# Side-chain changes in a nanobody against an Activator of Hsp90 ATPase-like protein

The surface covered by this nanobody combines one face of a helix, rich in alanine and larger hydrophobic residues, with a neighboring strand and its flanking loops. It belongs to the Activator of Hsp90 ATPase-like protein of Stackebrandtia endophytica. All structures and binding effects described here come from computation rather than measurement.

Target sequence: MTRPARHYGTFQPEEAVKPLELVSPRPGILEVRTVWRNQTTTMVTITDPDVHIDIQWADGWADNPASWRYAITNAALHLYRQGEVRICDG

Starting nanobody: QVQLVETGGGLVQAGGSLRLSCAASGNTLSIYYVGWYRQAPGKQRELVAAILSDGSTDYADSVQGRFTISRDNAKNAVYLQMNSLTPEDTAVYFCNALVITTGGRLPLYGYWGQGTQVTVSS

Co-folded model of the target and the binder:
Amino acid sequence: MTRPARHYGTFQPEEAVKPLELVSPRPGILEVRTVWRNQTTTMVTITDPDVHIDIQWADGWADNPASWRYAITNAALHLYRQGEVRICDG
Amino acid sequence: QVQLVETGGGLVQAGGSLRLSCAASGNTLSIYYVGWYRQAPGKQRELVAAILSDGSTDYADSVQGRFTISRDNAKNAVYLQMNSLTPEDTAVYFCNALVITTGGRLPLYGYWGQGTQVTVSS
Repeated sequence: MTRPARHYGTFQPEEAVKPLELVSPRPGILEVRTVWRNQTTTMVTITDPDVHIDIQWADGWADNPASWRYAITNAALHLYRQGEVRICDG
Repeated sequence: QVQLVETGGGLVQAGGSLRLSCAASGNTLSIYYVGWYRQAPGKQRELVAAILSDGSTDYADSVQGRFTISRDNAKNAVYLQMNSLTPEDTAVYFCNALVITTGGRLPLYGYWGQGTQVTVSS
């Protein structure tokens, strides 16, 4: 029995919209973050986005449909190439 | 603010067809992905069909060949044509969209509709 995949948001009106953030905590690392169970969490990490693009999904998030996962990483890379990334030092 | 509105649900006899619509109101955003999901009572939510910004599609095995997802960019709407329906298709159907603001700026947003009931009687 496979456990259910994690999804951002719920079907409730107050959680029908969920922002996903693209953050670079250090050079060569991109993270797509969201709020899940009232905590900021990393859904996926993209390493070396200018070289060979290594994608690592976090446990639970990796169980989402491949089309959804591809859409997330493709959007993240698009934003990264536009310079739309938050730098997070710490 | 964008809202997703699902329409087209209802009661239909087995073998029948329905067409679901997912339309975004207040359109100032670029839609990157739309997925139709469904959830029957006591069951987990499952992907039914998805369409990406490049037009590529993805279907659950259980609906392949019976359901067709399509997009009308002029109306900013996505449709799910459901043919050869069976009672096992009975569920609440939800659309999910991933959007970026016009001009490709953060944040990336996920939207869910409120759902539309599809009931297939034998």

Numbering is sequential along each chain and follows no antibody scheme. In the starting model, CDR1, CDR2 and the early part of CDR3 meet the target helix between S67 and L79. The later part of CDR3 runs beside the target strand, forming backbone hydrogen bonds with K18 and L20. Each trial mutates the template, the best design so far, and is compared with it.

## Trial 1: Y33H

If Y33H is engineered into the binder, the target is predicted to find it a far looser partner. In the template, CDR1 residue Y33 rests against target S67, W68 and A71, whereas the variant has no reliable docked structure. The smaller, more polar histidine ring probably covers this patch of helix poorly.

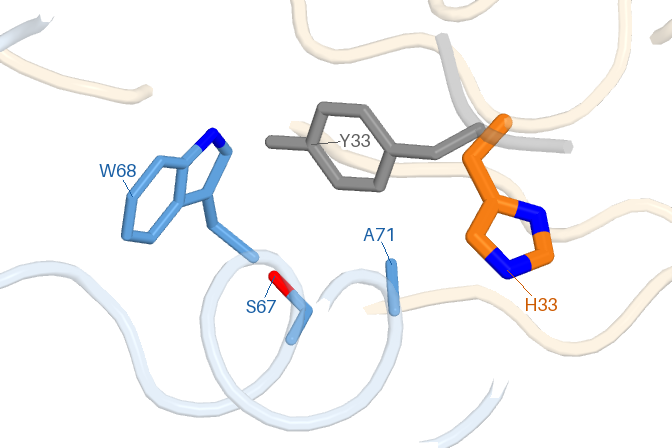
Y33H beside target S67, W68 and A71, with the variant overlaid on the template's pose, the old side chain gray, the new one orange and target residues blue. These views use one predicted model apiece and draw its polar contacts as dashes; a bond that most other predictions lack is treated as absent in the text.

## Trial 2: L106P

Consider L106P: relative to the template, predicted affinity is essentially unchanged. The CDR3 leucine lies against target L22 and E84, while proline touches P19. Binder P107 switches from P19 to L79, and R105 stops packing against E84. The loop appears to trade one set of contacts for a comparable one.

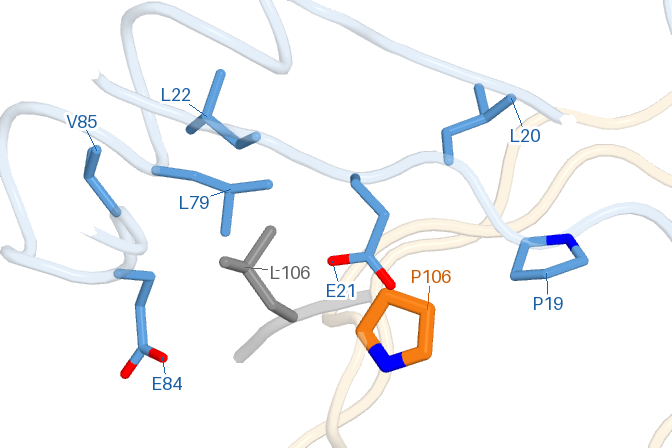
L106P with target P19, L22, L79 and E84.

## Trial 3: G110D

In this model, G110D leaves the binder worse at binding the target. Binder G110 shares a backbone hydrogen bond with target K18. The variant docks differently, with D110 forming a salt bridge to target R81 instead. A charge may be unwelcome in the original location, and the new ion pair does not appear to compensate.

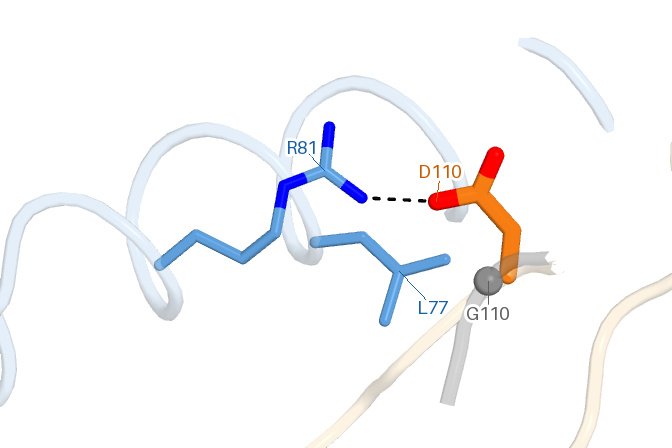
G110D near target L77 and R81, with the template binder overlaid on the variant's pose.

## Trial 4: Y33N+L98N

With Y33N+L98N, the binder is predicted to be a much looser partner. Binder Y33 covers target S67, W68 and A71, and CDR3 residue L98 covers A71 and I72. With both changed to asparagine, no placement is trustworthy. Small amides are probably ill suited to this largely nonpolar face, although the effects of the two mutations cannot be separated.

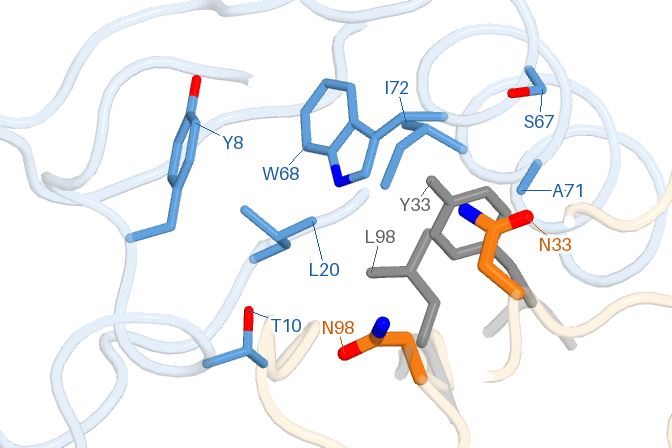
Y33N+L98N with target S67, W68, A71 and I72.

## Trial 5: Y32F

Y32F neither raises nor lowers predicted affinity appreciably. The CDR1 tyrosine contacts target N74 and A75, and phenylalanine contacts A75 and H78. The ring stays on the helix, so its hydroxyl seems dispensable.

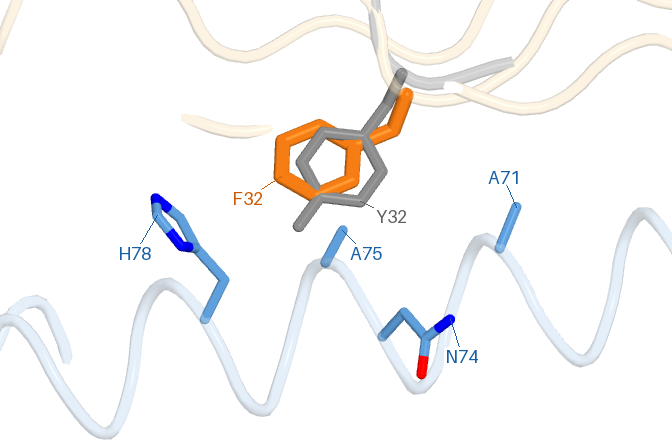
Y32F with target N74, A75 and H78.

## Trial 6: Y111I

In the model, Y111I makes the binder better at binding the target. Both side chains at this CDR3 position lie against target V17, and elsewhere the backbone of binder L106 gains a hydrogen bond to E84. Isoleucine favors an extended backbone and may suit the pairing with the target strand, though the contacts alone do not establish the cause. Y111I enters the template.

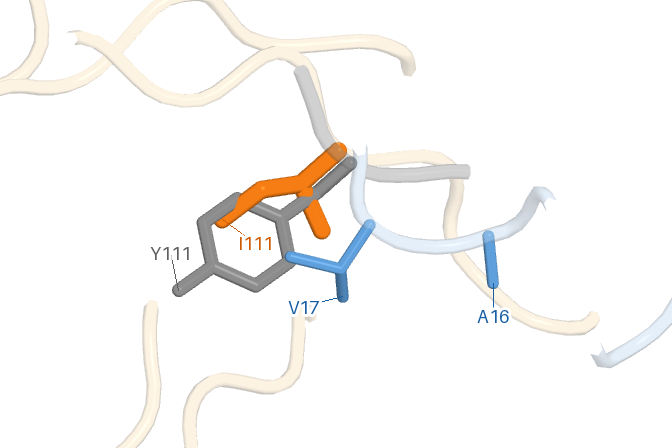
Y111I with target A16 and V17.

## Trial 7: L106Y+I111K

If L106Y+I111K is introduced, the target is expected to find the binder a looser partner. Binder L106 contacts target L22, L79 and E84, while tyrosine lies against P19 and E21 and lacks the hydrogen bond to E84. K111 still touches V17, but sets a charged side chain beside a nonpolar one. Binder R105 gains a salt bridge with E21 yet approaches the like-charged R86. Either mutation could account for the loss.

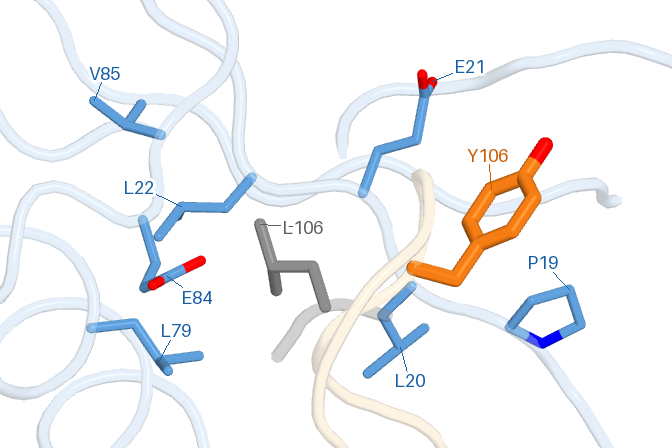
L106Y with target P19, E21, L22, L79 and E84.

## Trial 8: L98R+L108I

Under L98R+L108I, predicted affinity drops sharply. In the template, binder L98 sits on target A71 and I72, while L108 pairs with the L20 backbone and packs against L20, A75 and L79. The variant cannot be docked with confidence. Arginine on a hydrophobic patch is a plausible cause, but branching near the backbone at 108 could also disturb the fit.

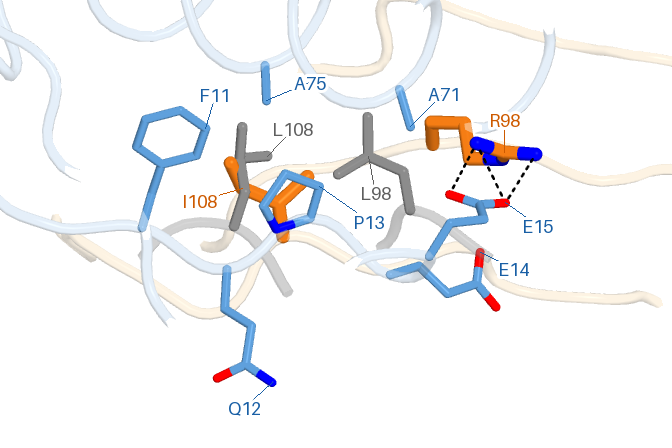
L98R+L108I with target residues including F11, E15, A71 and A75.

## Trial 9: L52D

In this model, L52D leaves the binder much worse at binding. The CDR2 leucine leans on target Y70, whereas aspartate makes no lasting contact. Binder Y33 gains a hydrogen bond to S67, and P107 leaves P19. The result suggests that nonpolar cover for Y70 matters and that a short, charged side chain cannot supply it.

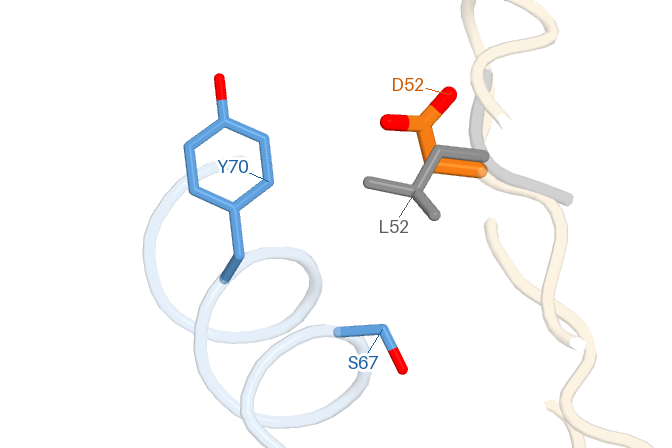
L52D with target S67 and Y70.

## Trial 10: L98M+L106K

Engineering in L98M+L106K is predicted to give the target a looser partner. M98 retains the leucine's contacts with target A71 and I72. K106 still touches E84, but loses L22, L79 and the hydrogen bond, and forms no salt bridge. Binder P107 and L108 also release P19 and L79, respectively. Reduced hydrophobic packing around L79 may explain the result, though neither mutation is tested alone.

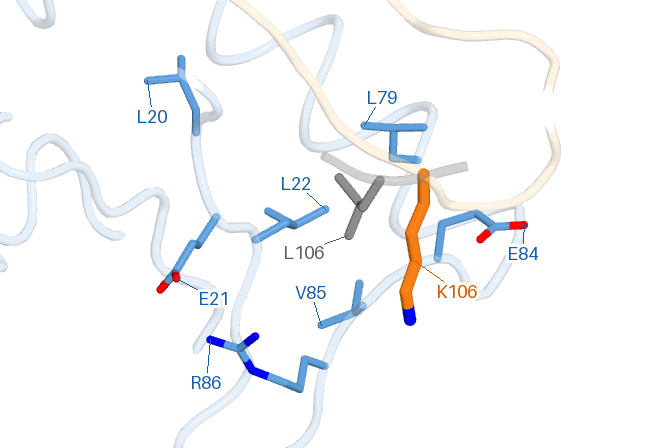
L106K with target L22, L79, E84 and R86.

## Trial 11: P107Y

Consider P107Y, for which computed affinity stays about level with the template. The CDR3 proline touches target P19, but tyrosine finds no stable partner, and binder L106 loses L22. Both contacts appear to be expendable.

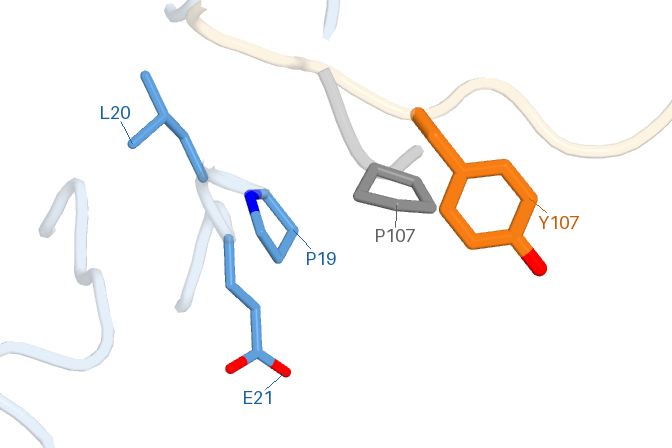
P107Y with target P19, L20 and E21.

## Trial 12: P107F

In the model, P107F leaves the binder no better or worse at binding. Like tyrosine, phenylalanine gives up target P19 without settling elsewhere, and binder L106 again loses L22. An aromatic ring here seems to add nothing, with or without a hydroxyl.

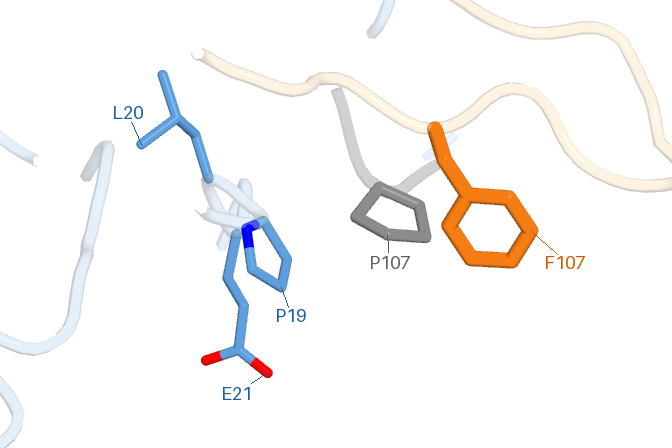
P107F with target P19, L20 and E21.

## Trial 13: G110I

If G110I is built in, the target is predicted to find the binder a tighter partner. Isoleucine keeps the glycine's backbone hydrogen bond to target K18 and adds packing against L20 and W68. It probably fills a hydrophobic space between strand and helix, which would also explain why aspartate fares poorly.

Elsewhere, binder N96 gains a hydrogen bond to W68, and Y32 contacts N74. Binder L106 takes over P19 from P107 while losing L22 and its hydrogen bond to E84. G110I joins Y111I in the template.

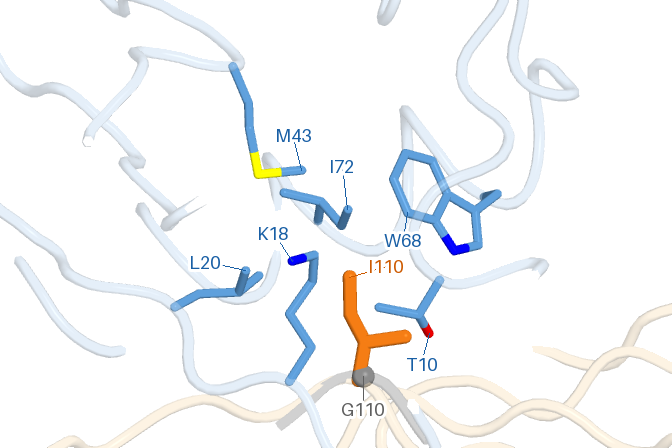
G110I with target K18, L20, M43, W68 and I72.

## Trial 14: P107H

With P107H, predicted affinity is about the same as the template's. Binder P107 now lies against target L79, and histidine holds no persistent contact. Binder L106 moves from P19 to L79 and E84, perhaps making up the difference, while Y32 loses N74.

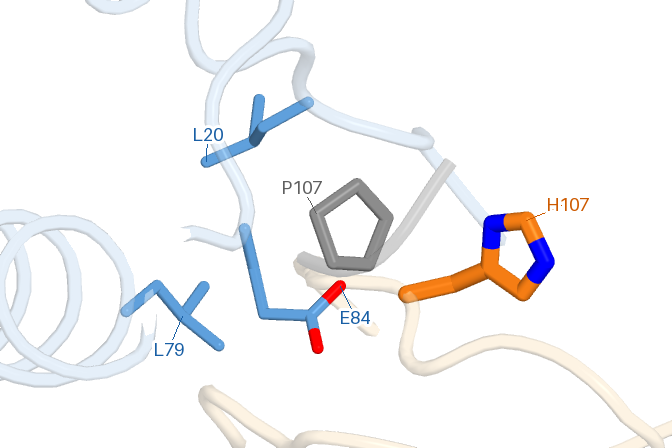
P107H with target L20, L79 and E84.

## Trial 15: L98I+P107I

In this model, L98I+P107I improves binding. Residue 98 shifts from target A71 and I72 to W68 and I72, the region also reached by binder I110. I107 only grazes P19, and binder L106 moves from P19 to L79, which the proline had covered. Framework residue Q44 gains packing and a hydrogen bond with target R6.

A better fit at 98 is plausible, given the tolerance of position 107, but neither mutation is isolated. Both are carried into the template.

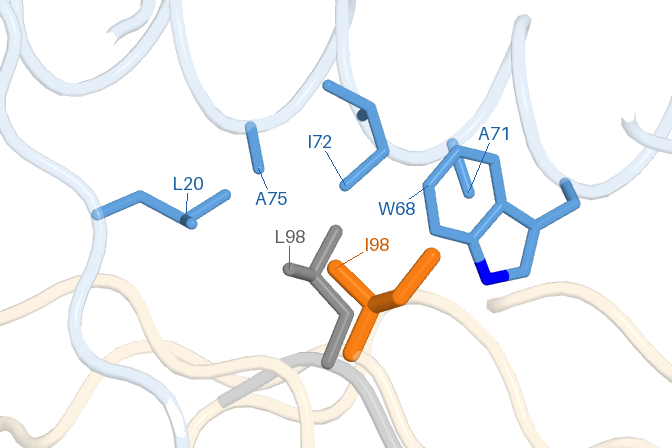
L98I with target L20, W68, A71, I72 and A75.

## Trial 16: Y32T+L52T

Adding Y32T+L52T is expected to make the binder a looser partner. Binder Y32 spans target N74, A75 and H78, whereas threonine scarcely reaches A75. T52 loses the leucine's hold on Y70. Binder Q44 also parts from R6, and L108 from L79. Both threonines seem too short to cover the helix, although their separate costs are unknown.

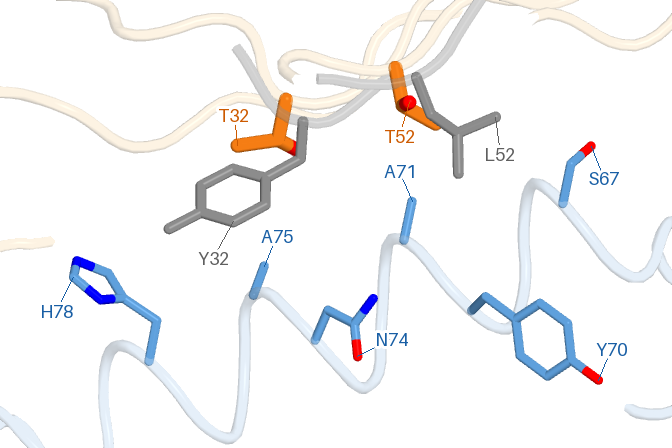
Y32T+L52T with target Y70, N74, A75 and H78.

## Trial 17: Y32F

Consider Y32F on the current template: predicted affinity is again roughly unchanged. Phenylalanine preserves the tyrosine's contacts with target N74, A75 and H78. Binder Q44 loses R6 without evident penalty, which suggests that this framework contact contributes little.

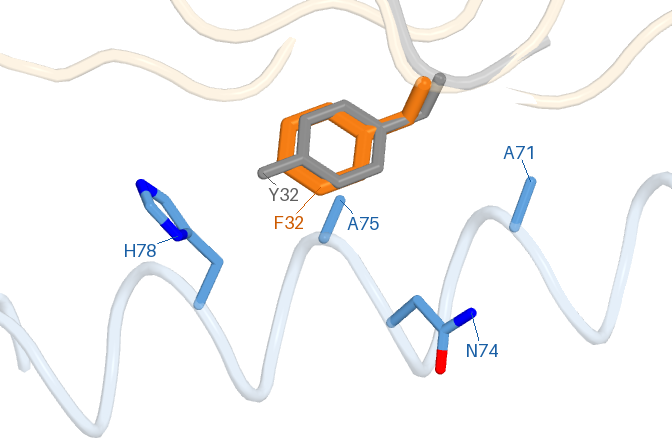
Y32F with target A71, N74, A75 and H78.

## Trial 18: Y33N+I110Q

In the model, Y33N+I110Q leaves the binder far worse at binding. Binder Y33 covers target S67, W68 and A71, while I110 pairs with the K18 backbone and packs against L20, W68 and I72. The variant yields no dependable complex. Both mutations put polar amides in place of side chains that cover W68, and either could be responsible.

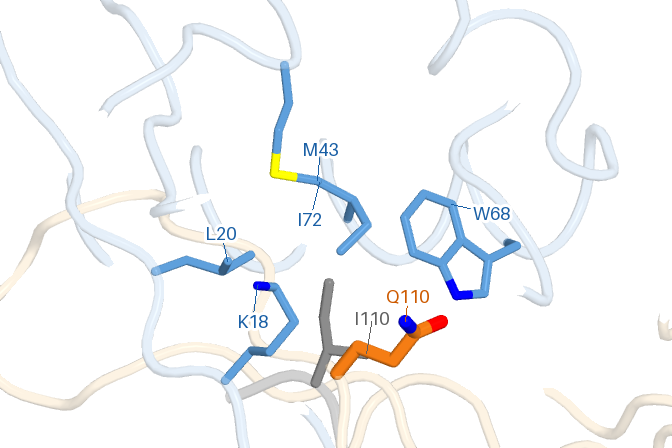
I110Q near target K18, L20, W68 and I72, with the variant overlaid on the template's pose.

## The best design

The best design is the template from trial 15, carrying L98I+P107I+G110I+Y111I, all in CDR3. It is predicted to bind far better than the starting nanobody, and its interface is modelled with confidence.

Final nanobody: QVQLVETGGGLVQAGGSLRLSCAASGNTLSIYYVGWYRQAPGKQRELVAAILSDGSTDYADSVQGRFTISRDNAKNAVYLQMNSLTPEDTAVYFCNAIVITTGGRLILYIIWGQGTQVTVSS

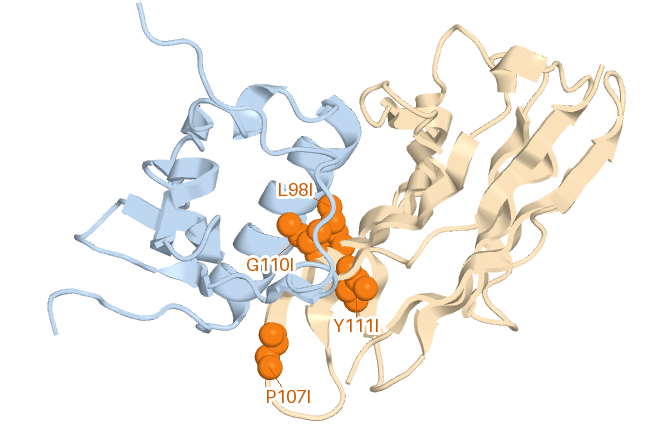
The final complex, with the target pale blue, the binder pale orange and side chains that differ from the start shown as orange spheres.

## What the target wants from a binder

The predictions favor hydrophobic coverage of the target helix together with backbone pairing along the adjacent strand. Binder residues 108, 110 and 112 hydrogen-bond to the backbone of target L20, K18 and A16. Within this stretch, isoleucine is preferred to glycine at 110, where it reaches L20, W68 and I72, and to tyrosine at 111, beside V17.

Along the helix, the models favor keeping tyrosine at binder position 33 against W68 and leucine at 52 against Y70. Position 32 accepts tyrosine or phenylalanine. Isoleucine at 98 and leucine at 108 fit the best design, though their support comes only from paired mutations. Position 107 tolerates varied side chains, and 106 accepts leucine or, in the starting design, proline.

The clearest changes to avoid are histidine at 33 and aspartate at 52 or 110, each predicted to weaken binding by itself. Paired mutations also caution against polar or charged residues at 98, 106 and 111, and against shortening 32 and 52 together. Overall, the predictions favor nonpolar side chains that fill the space between strand and helix while preserving the backbone hydrogen bonds.